The target is a DUF6894 domain-containing protein from Alphaproteobacteria.

Target sequence: MPRFFIDSDDGNLHVHDDEGQDFPDAESARRLATAMLPDMAREKVASGDPSTFLVQVRDEAGVTLYQGTLSFVGAWRDPAASA

Starting minibinder sequence: SNFLYRDVAYLLFNDGDEPPKIYVVTADQLEDAREAIANGEEPEVPPMTEEEYKEAVKIMIEELKKLLEYLKEQGASELMIEAVENEIKLLEEQ

Predicted starting complex, target first:
């Protein structure tokens, strides 16, 4: 099975994957990486501050095959309610 | 549950497909939207009117620019800075 490397970044900490994991294909690695984005966002959502979360998948040659982001911004929908 | 000194969240999701997708969710919808994205599915949220979409884009641009300046001040990775810059550029092309 080919090996892929999944990096993540929450705006504060960039995690470079030096170990990698074996997957049947790149799509399988992409799905796992994409699923990390909502979980990273859940941990920060209570603050209400704008955030962007990033993941990427690299192959053994170091080539980025996929990059995904999830950005999160809270807002008052009704200004009268916030006043 | 503690989303939640705010009425809504704007979520900008970019999975490599263009254009990026903006979703507006309430606190009650956030967990369902998060789960849909985690499963590679489309979140079930009401469609936005043209006016609502333009307002969402405007708010996202404003807040992402604040985030970008903060990230630069904190020495965030070049990868993250470039990703946020690209998101702003794509939104401004709307």
């Amino acid at each position: 099975m080919p090996r892929f490397f999944i990096d993540s970044d929450d705006g504060n900490l960039h995690v470079h994957d030096d170990e990698g994991q074996d997957f049947p294909d790149a799509e399988s690695a992409r799905r796992l990486a994409t699923a990390m984005l909502p979980d990273m966002a859940r941990e920060k959502v209570a603050s209400g501050d704008p955030s962007t979360f990033l993941v990427q998948v690299r192959d053994e040659a170091g080539v980025t095959l996929y990059q995904g982001t999830l950005s999160f911004v809270g807002a008052w929908r009704d200004p009268a309610a916030s006043a | 549950s503690n989303f939640l000194y705010r009425d809504v969240a704007y979520l900008l999701f970019n999975d490599g497909d263009e254009p990026p997708k903006i979703y507006v969710v309430t606190a009650d919808q956030l967990e369902d939207a998060r789960e849909a994205i985690a499963n590679g599915e489309e979140p079930e949220v009401p469609p936005m009117t043209e006016e609502e979409y333009k307002e969402a884009v405007k708010i996202m641009i404003e807040e992402l620019k604040k985030l970008l300046e903060y990230l630069k001040e904190q020495g965030a990775s070049e990868l993250m800075i470039e990703a946020v810059e690209n998101e702003i550029k794509l939104l401004e092309e709307q």

Every structure and outcome here is a computed prediction, with no laboratory measurement behind it.

If I37M/L71F is tested, it should come out about level with the starting design, which remains the baseline. In the binder's first helix, M37 keeps the isoleucine's contact with target P38 and also reaches target L70. In the second helix, F71 rests against target G11 just as leucine does. Both sites seem to accept another hydrophobic side chain without rewarding it.

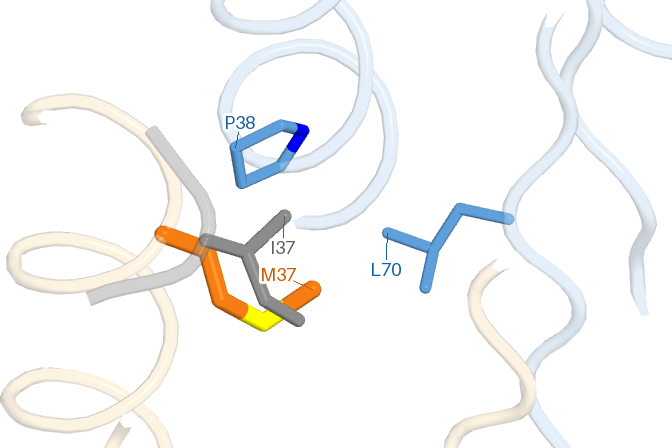
I37M beside target P38 and L70, with the old side chain gray, the new one orange and target residues blue. Each close-up shows one of several predicted models, with close polar atoms joined by dashes; the discussion ignores those that don't recur across predictions.

Here R6I/A38F/V84T lowers predicted binding. Binder R6 lies against target G74 and A75, whereas isoleucine only grazes A75. Threonine at binder position 84 loosens the contact with target T52, and F38 meets target P38 as alanine does. The thinner packing may explain the decline, but no single mutation can be blamed.

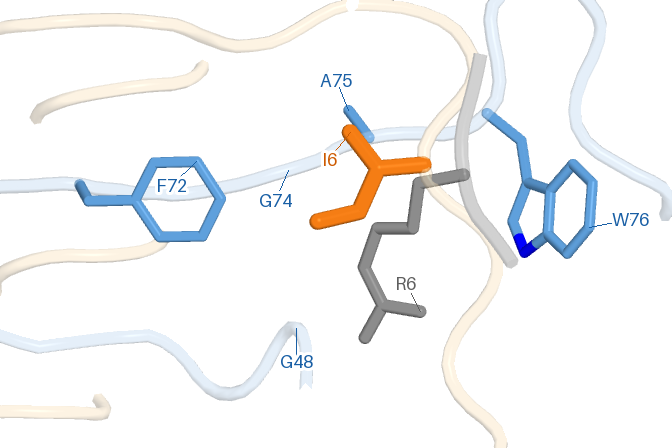
R6I with target G48, F72, G74, A75 and W76.

Next, N14I is examined. Predicted binding is greatly enhanced, and this candidate becomes the baseline. Position 14, in the binder's first strand, makes a backbone hydrogen bond to target T69 with either side chain. Its neighbor D15, however, gains a salt bridge to target R30 and a hydrogen bond to target Y66. Isoleucine favors strand geometry more than asparagine does, so it may steady this end of the strand and position D15.

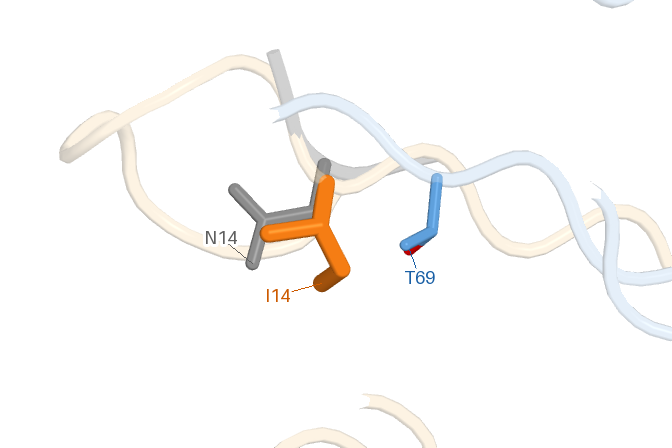
N14I alongside target T69.

The expected consequence of Y5W is preserved binding, so the baseline stays. Binder Y5 sits in a loop against target W76, which the larger tryptophan only brushes. A bigger aromatic ring does not guarantee closer packing.

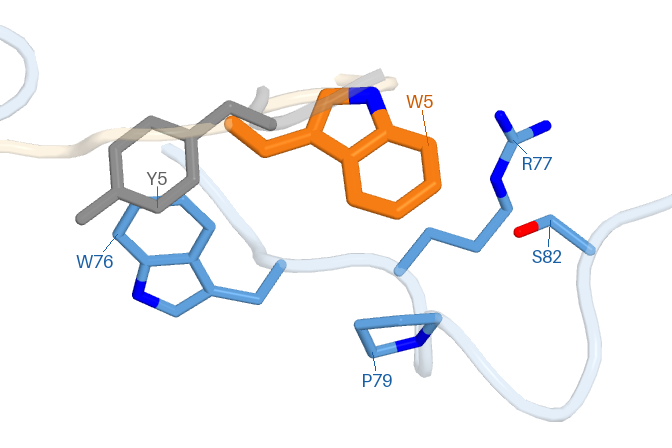
Y5W with target W76, R77, P79 and S82.

The modelled effect of Y5D/V24E on binding is an improvement, and both mutations are carried forward. Binder residue 5 moves from target W76 to target S47. In the binder's second strand, V24 has no lasting partner, while the longer, negatively charged E24 forms a salt bridge with target R77. That pairing is chemically sensible, but this candidate cannot separate it from the change in the loop.

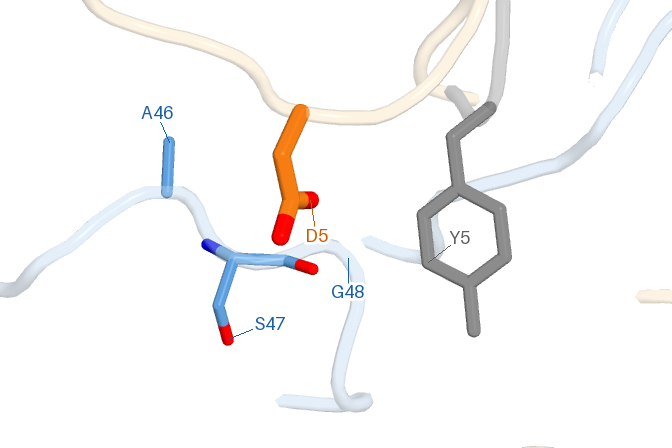
Y5D near target A46, S47 and G48, with the old binder laid onto the new pose.

With A9L/L11M/R34F, computed binding comes out stronger, and the baseline takes on all three. In the binder's first strand, A9 only skims target V73 and G74, but L9 reaches target F72. M11 keeps the leucine's contact with F72 and adds target L70. In the binder's first helix, F34 removes a positive charge close to target R42, retains contact with target P38 and R42, and adds A41 and F72. Together they plausibly fill a hydrophobic patch and relieve repulsion, though their individual shares are unknown.

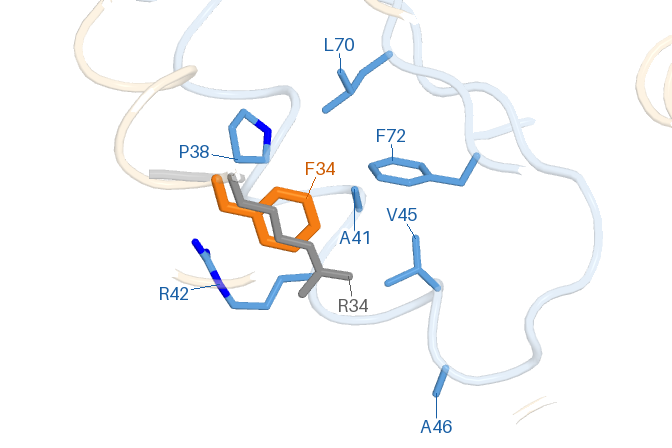
R34F among target P38, A41, R42, V45, L70 and F72.

If F3R/L12F is tested, it should finish level with the baseline, and it is not kept. Binder F3 makes no stable contact from its loop, and arginine there scarcely reaches target A46. Binder residue 12 keeps its backbone hydrogen bond to target S71 while losing some packing against it, suggesting that the backbone matters more here.

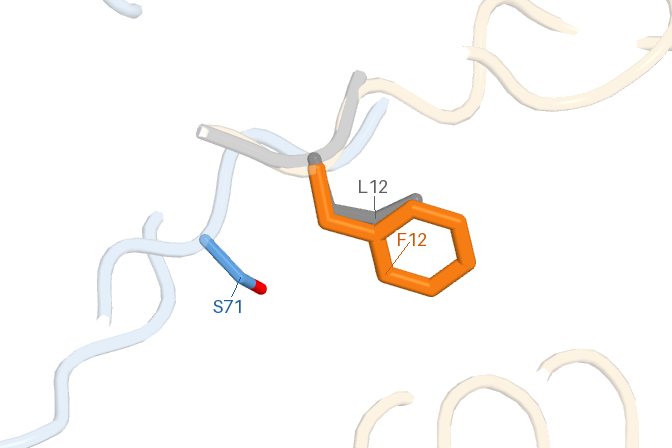
L12F next to target S71.

Here E24S keeps predicted binding steady, and E24 stays in the baseline. The short, neutral serine gives up the salt bridge and hardly meets target R77. The bridge therefore looks dispensable in this design, a reason for caution in crediting it with the Y5D/V24E gain.

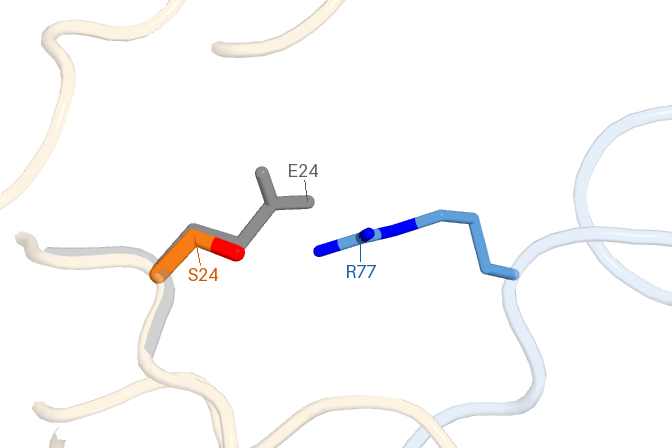
E24S beside target R77.

When D5S is examined, modelled binding is essentially unaffected, so D5 remains. In the current baseline, this binder aspartate only brushes target W76. Serine brings hydrogen bonds to the backbones of target A46 and S47, but these may simply replace bonds to water, leaving little net benefit.

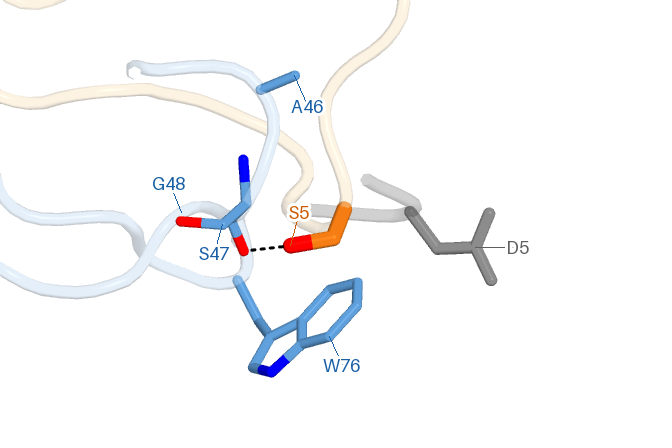
D5S with target A46, S47, G48 and W76.

The predicted consequence of V8W/D15I/A38I is weakened binding. Binder W8 keeps its backbone bond to target A75 and adds contact with target W76, while I38 extends from target A35 to P38. However, I15 merely leans on target Y66, losing both the hydrogen bond to it and the salt bridge to target R30. Binder E24 also loses its bridge. The added hydrophobic contact may not repay these polar losses.

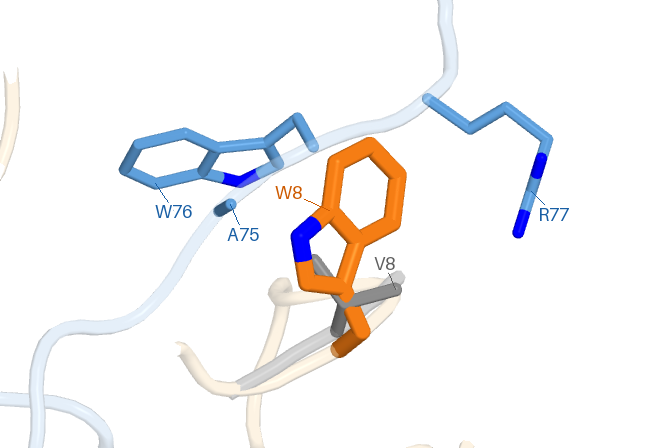
V8W against target A75, W76 and R77.

Judged against the baseline, the computed effect of S77N/M80V is neutral, and neither mutation is retained. Binder loop residue 77 loses its hydrogen bond to target D9 but stays against target H14. In the binder's third helix, the shorter V80 holds on to target D9 while releasing G11 and T52. This flank of the interface appears forgiving.

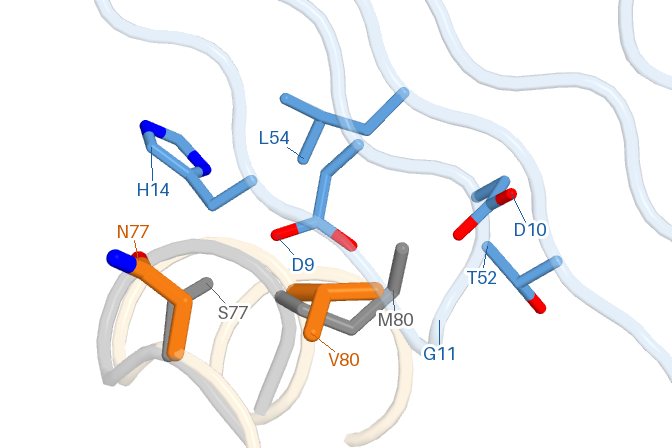
M80V and S77N with target D9, G11, H14, T52 and L54.

With A38K, predicted binding comes out about equal to the baseline, which is unchanged. Lysine preserves the alanine's contact with target A35 and adds a salt bridge to target D39. The cost of restraining a flexible side chain and displacing its water may cancel that attraction.

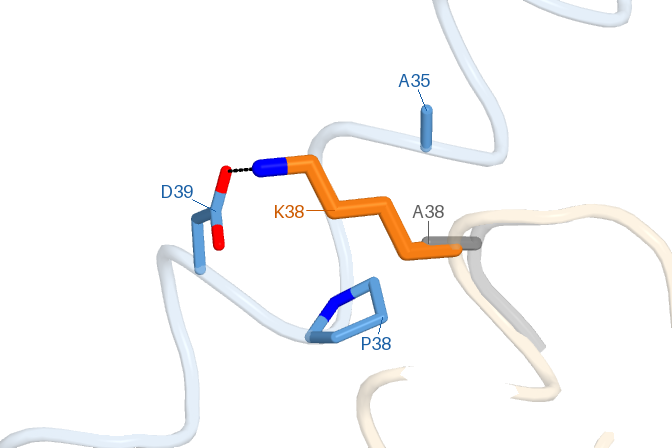
A38K near target A35, P38 and D39.

If R6A/Y10F is tested, it should fall far behind the baseline. Alanine gives up the arginine's contacts with target G74, A75 and W76. Binder residue 10 loses its backbone bond to target V73 and meets target F72 instead. Binder L9 now pairs with target V73, and binder M11 with target S71, while binder V8 loses its bond to target A75. The strand seems to have slipped by one residue. This change of register, meaning which residues face each other across paired strands, could stem from either mutation or both.

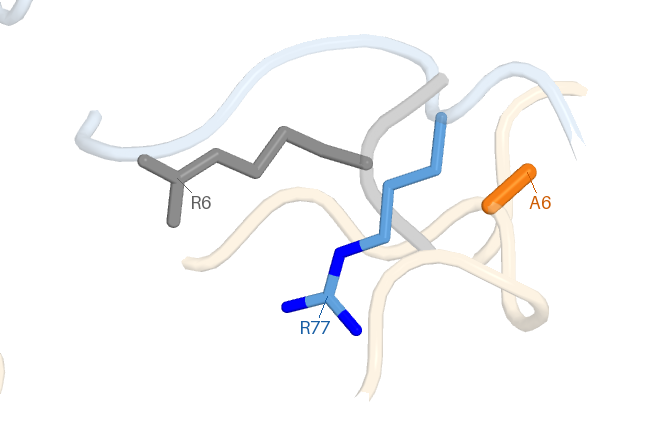
R6A and target R77, with the old binder superimposed on the new pose.

Here F3L/D7Q/I37Y lowers expected binding. Binder D7 hydrogen-bonds to the backbones of target A75, R77 and D78, whereas Q7 only rests on target W76. Neighboring binder R6 also loses target G74 and A75. L3 makes only a glancing contact, and Y37 spreads from target P38 to T34 and L37. Loss of the aspartate's bonds is a likely cause, although it is not isolated.

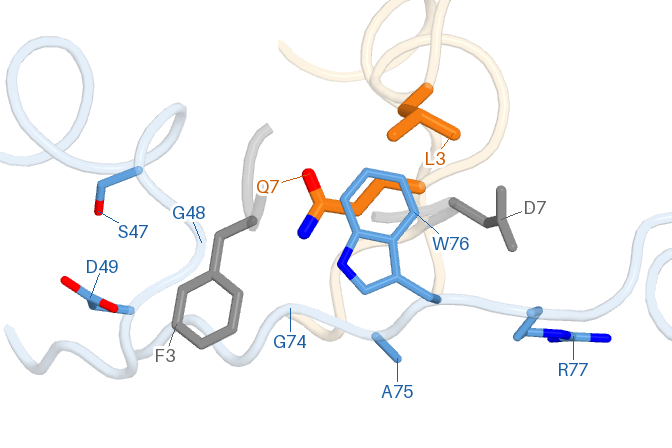
D7Q and F3L with target S47 to D49 and G74 to R77.

Next, L9R is examined. Predicted binding is sharply diminished by it. Binder L9 sits against target F72, but R9 lies by target R77 and makes a backbone bond to target A75, while binder D7 shifts its pairing to R77. A charged side chain is probably unwelcome in the hydrophobic patch, pushing the strand out of register. Here the damage traces to a single mutation.

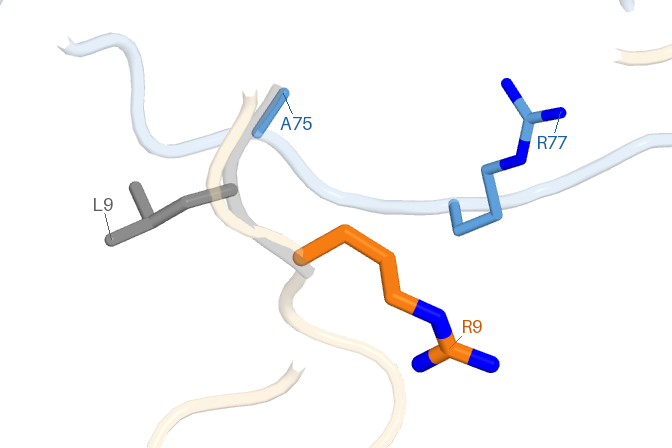
L9R with target A75 and R77, the old binder overlaid on the new pose.

The modelled consequence of A38S is preserved binding, and alanine stays. Its contact with target A35 gives way to a light touch on target A35 and P38. Since lysine is tolerated too, the alanine's packing seems to contribute little.

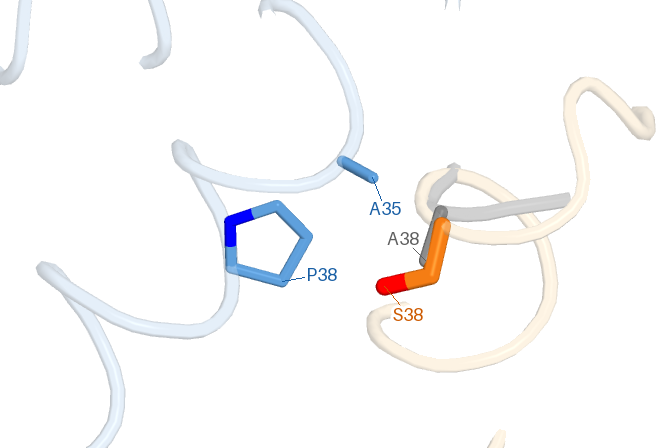
A38S beside target A35 and P38.

The predicted effect of R6Y/Y10M/L67H on binding is a reduction. Binder Y6 keeps target G74 and W76 but loses A75, and H67 adds a hydrogen bond to the backbone of target P50. M10 turns toward target L70 and F72, ceding the backbone bond with target V73 to binder L9. This resembles the slip seen with R6A/Y10F, and again positions 6 and 10 change together, so their roles cannot be separated.

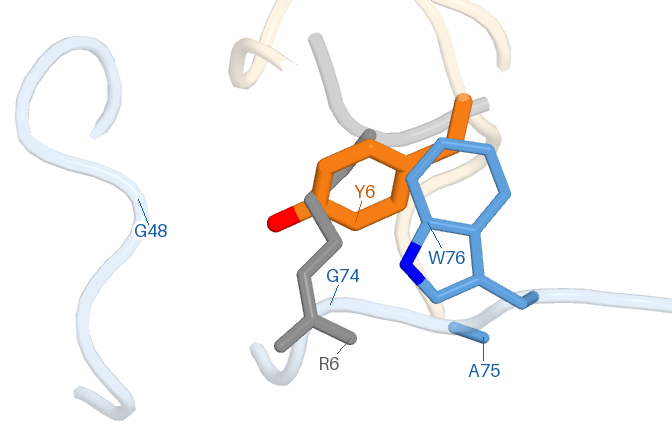
R6Y with target G48, G74, A75 and W76.

With A83S, computed binding comes out about equal to the baseline, so the mutation is dropped. From the binder's third helix, alanine and serine alike make only faint contact with target L54, Q67 and T69. The new hydroxyl gains no hydrogen bond to the target.

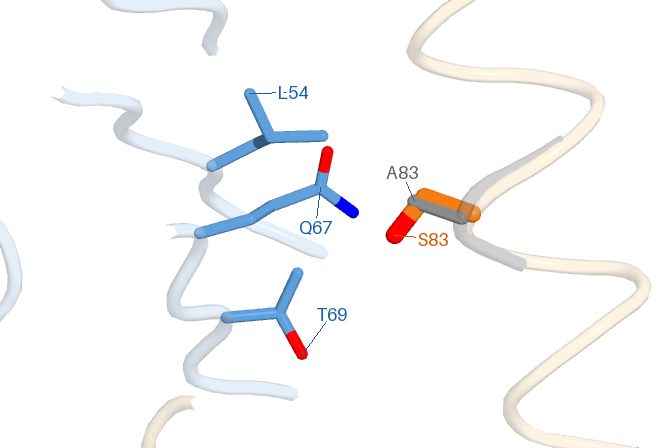
A83S near target L54, Q67 and T69.

The best design overall carries Y5D/A9L/L11M/N14I/V24E/R34F. It is predicted to bind far better than the starting design, and its interface is modelled with confidence.

Its sequence: SNFLDRDVLYMLFIDGDEPPKIYEVTADQLEDAFEAIANGEEPEVPPMTEEEYKEAVKIMIEELKKLLEYLKEQGASELMIEAVENEIKLLEEQ

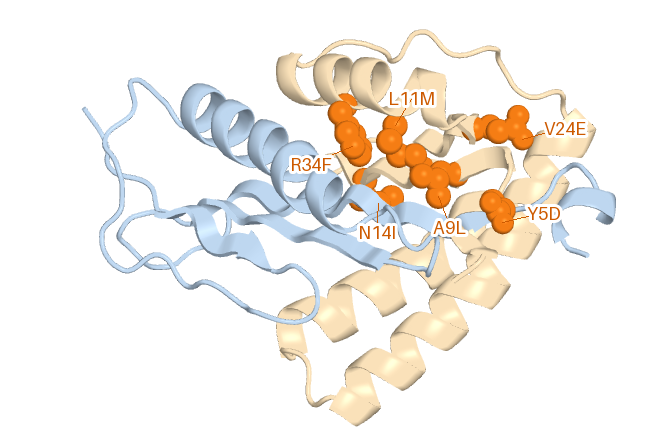
The whole final complex, with the target pale blue, the binder pale orange and side chains that differ from the start as orange spheres.

The predictions favor, above all, a binder strand paired in register with the target's: binder 7 and 8 with target A75, 10 with V73, 12 with S71, 14 with T69, and loop residue 16 with Q67. At one end of this binder strand, they favor the strand-forming I14, with an acidic D15 facing target R30 and Y66. Toward the other, they favor keeping the binder's long R6, hydrogen-bonding D7 and aromatic Y10. The evidence for positions 6, 7, 10 and 15 comes only from combined mutations.

They also favor hydrophobic side chains at binder positions 9, 11 and 34, covering the patch around target P38, A41, L70 and F72. Extra polar contacts from binder positions 5 and 38 bring no clear gain, and the E24 salt bridge appears optional. The changes to avoid are arginine at binder position 9, probably a positive charge beside target R42, and any substitution that shifts the strand's register or strips the hydrogen bonds from its ends.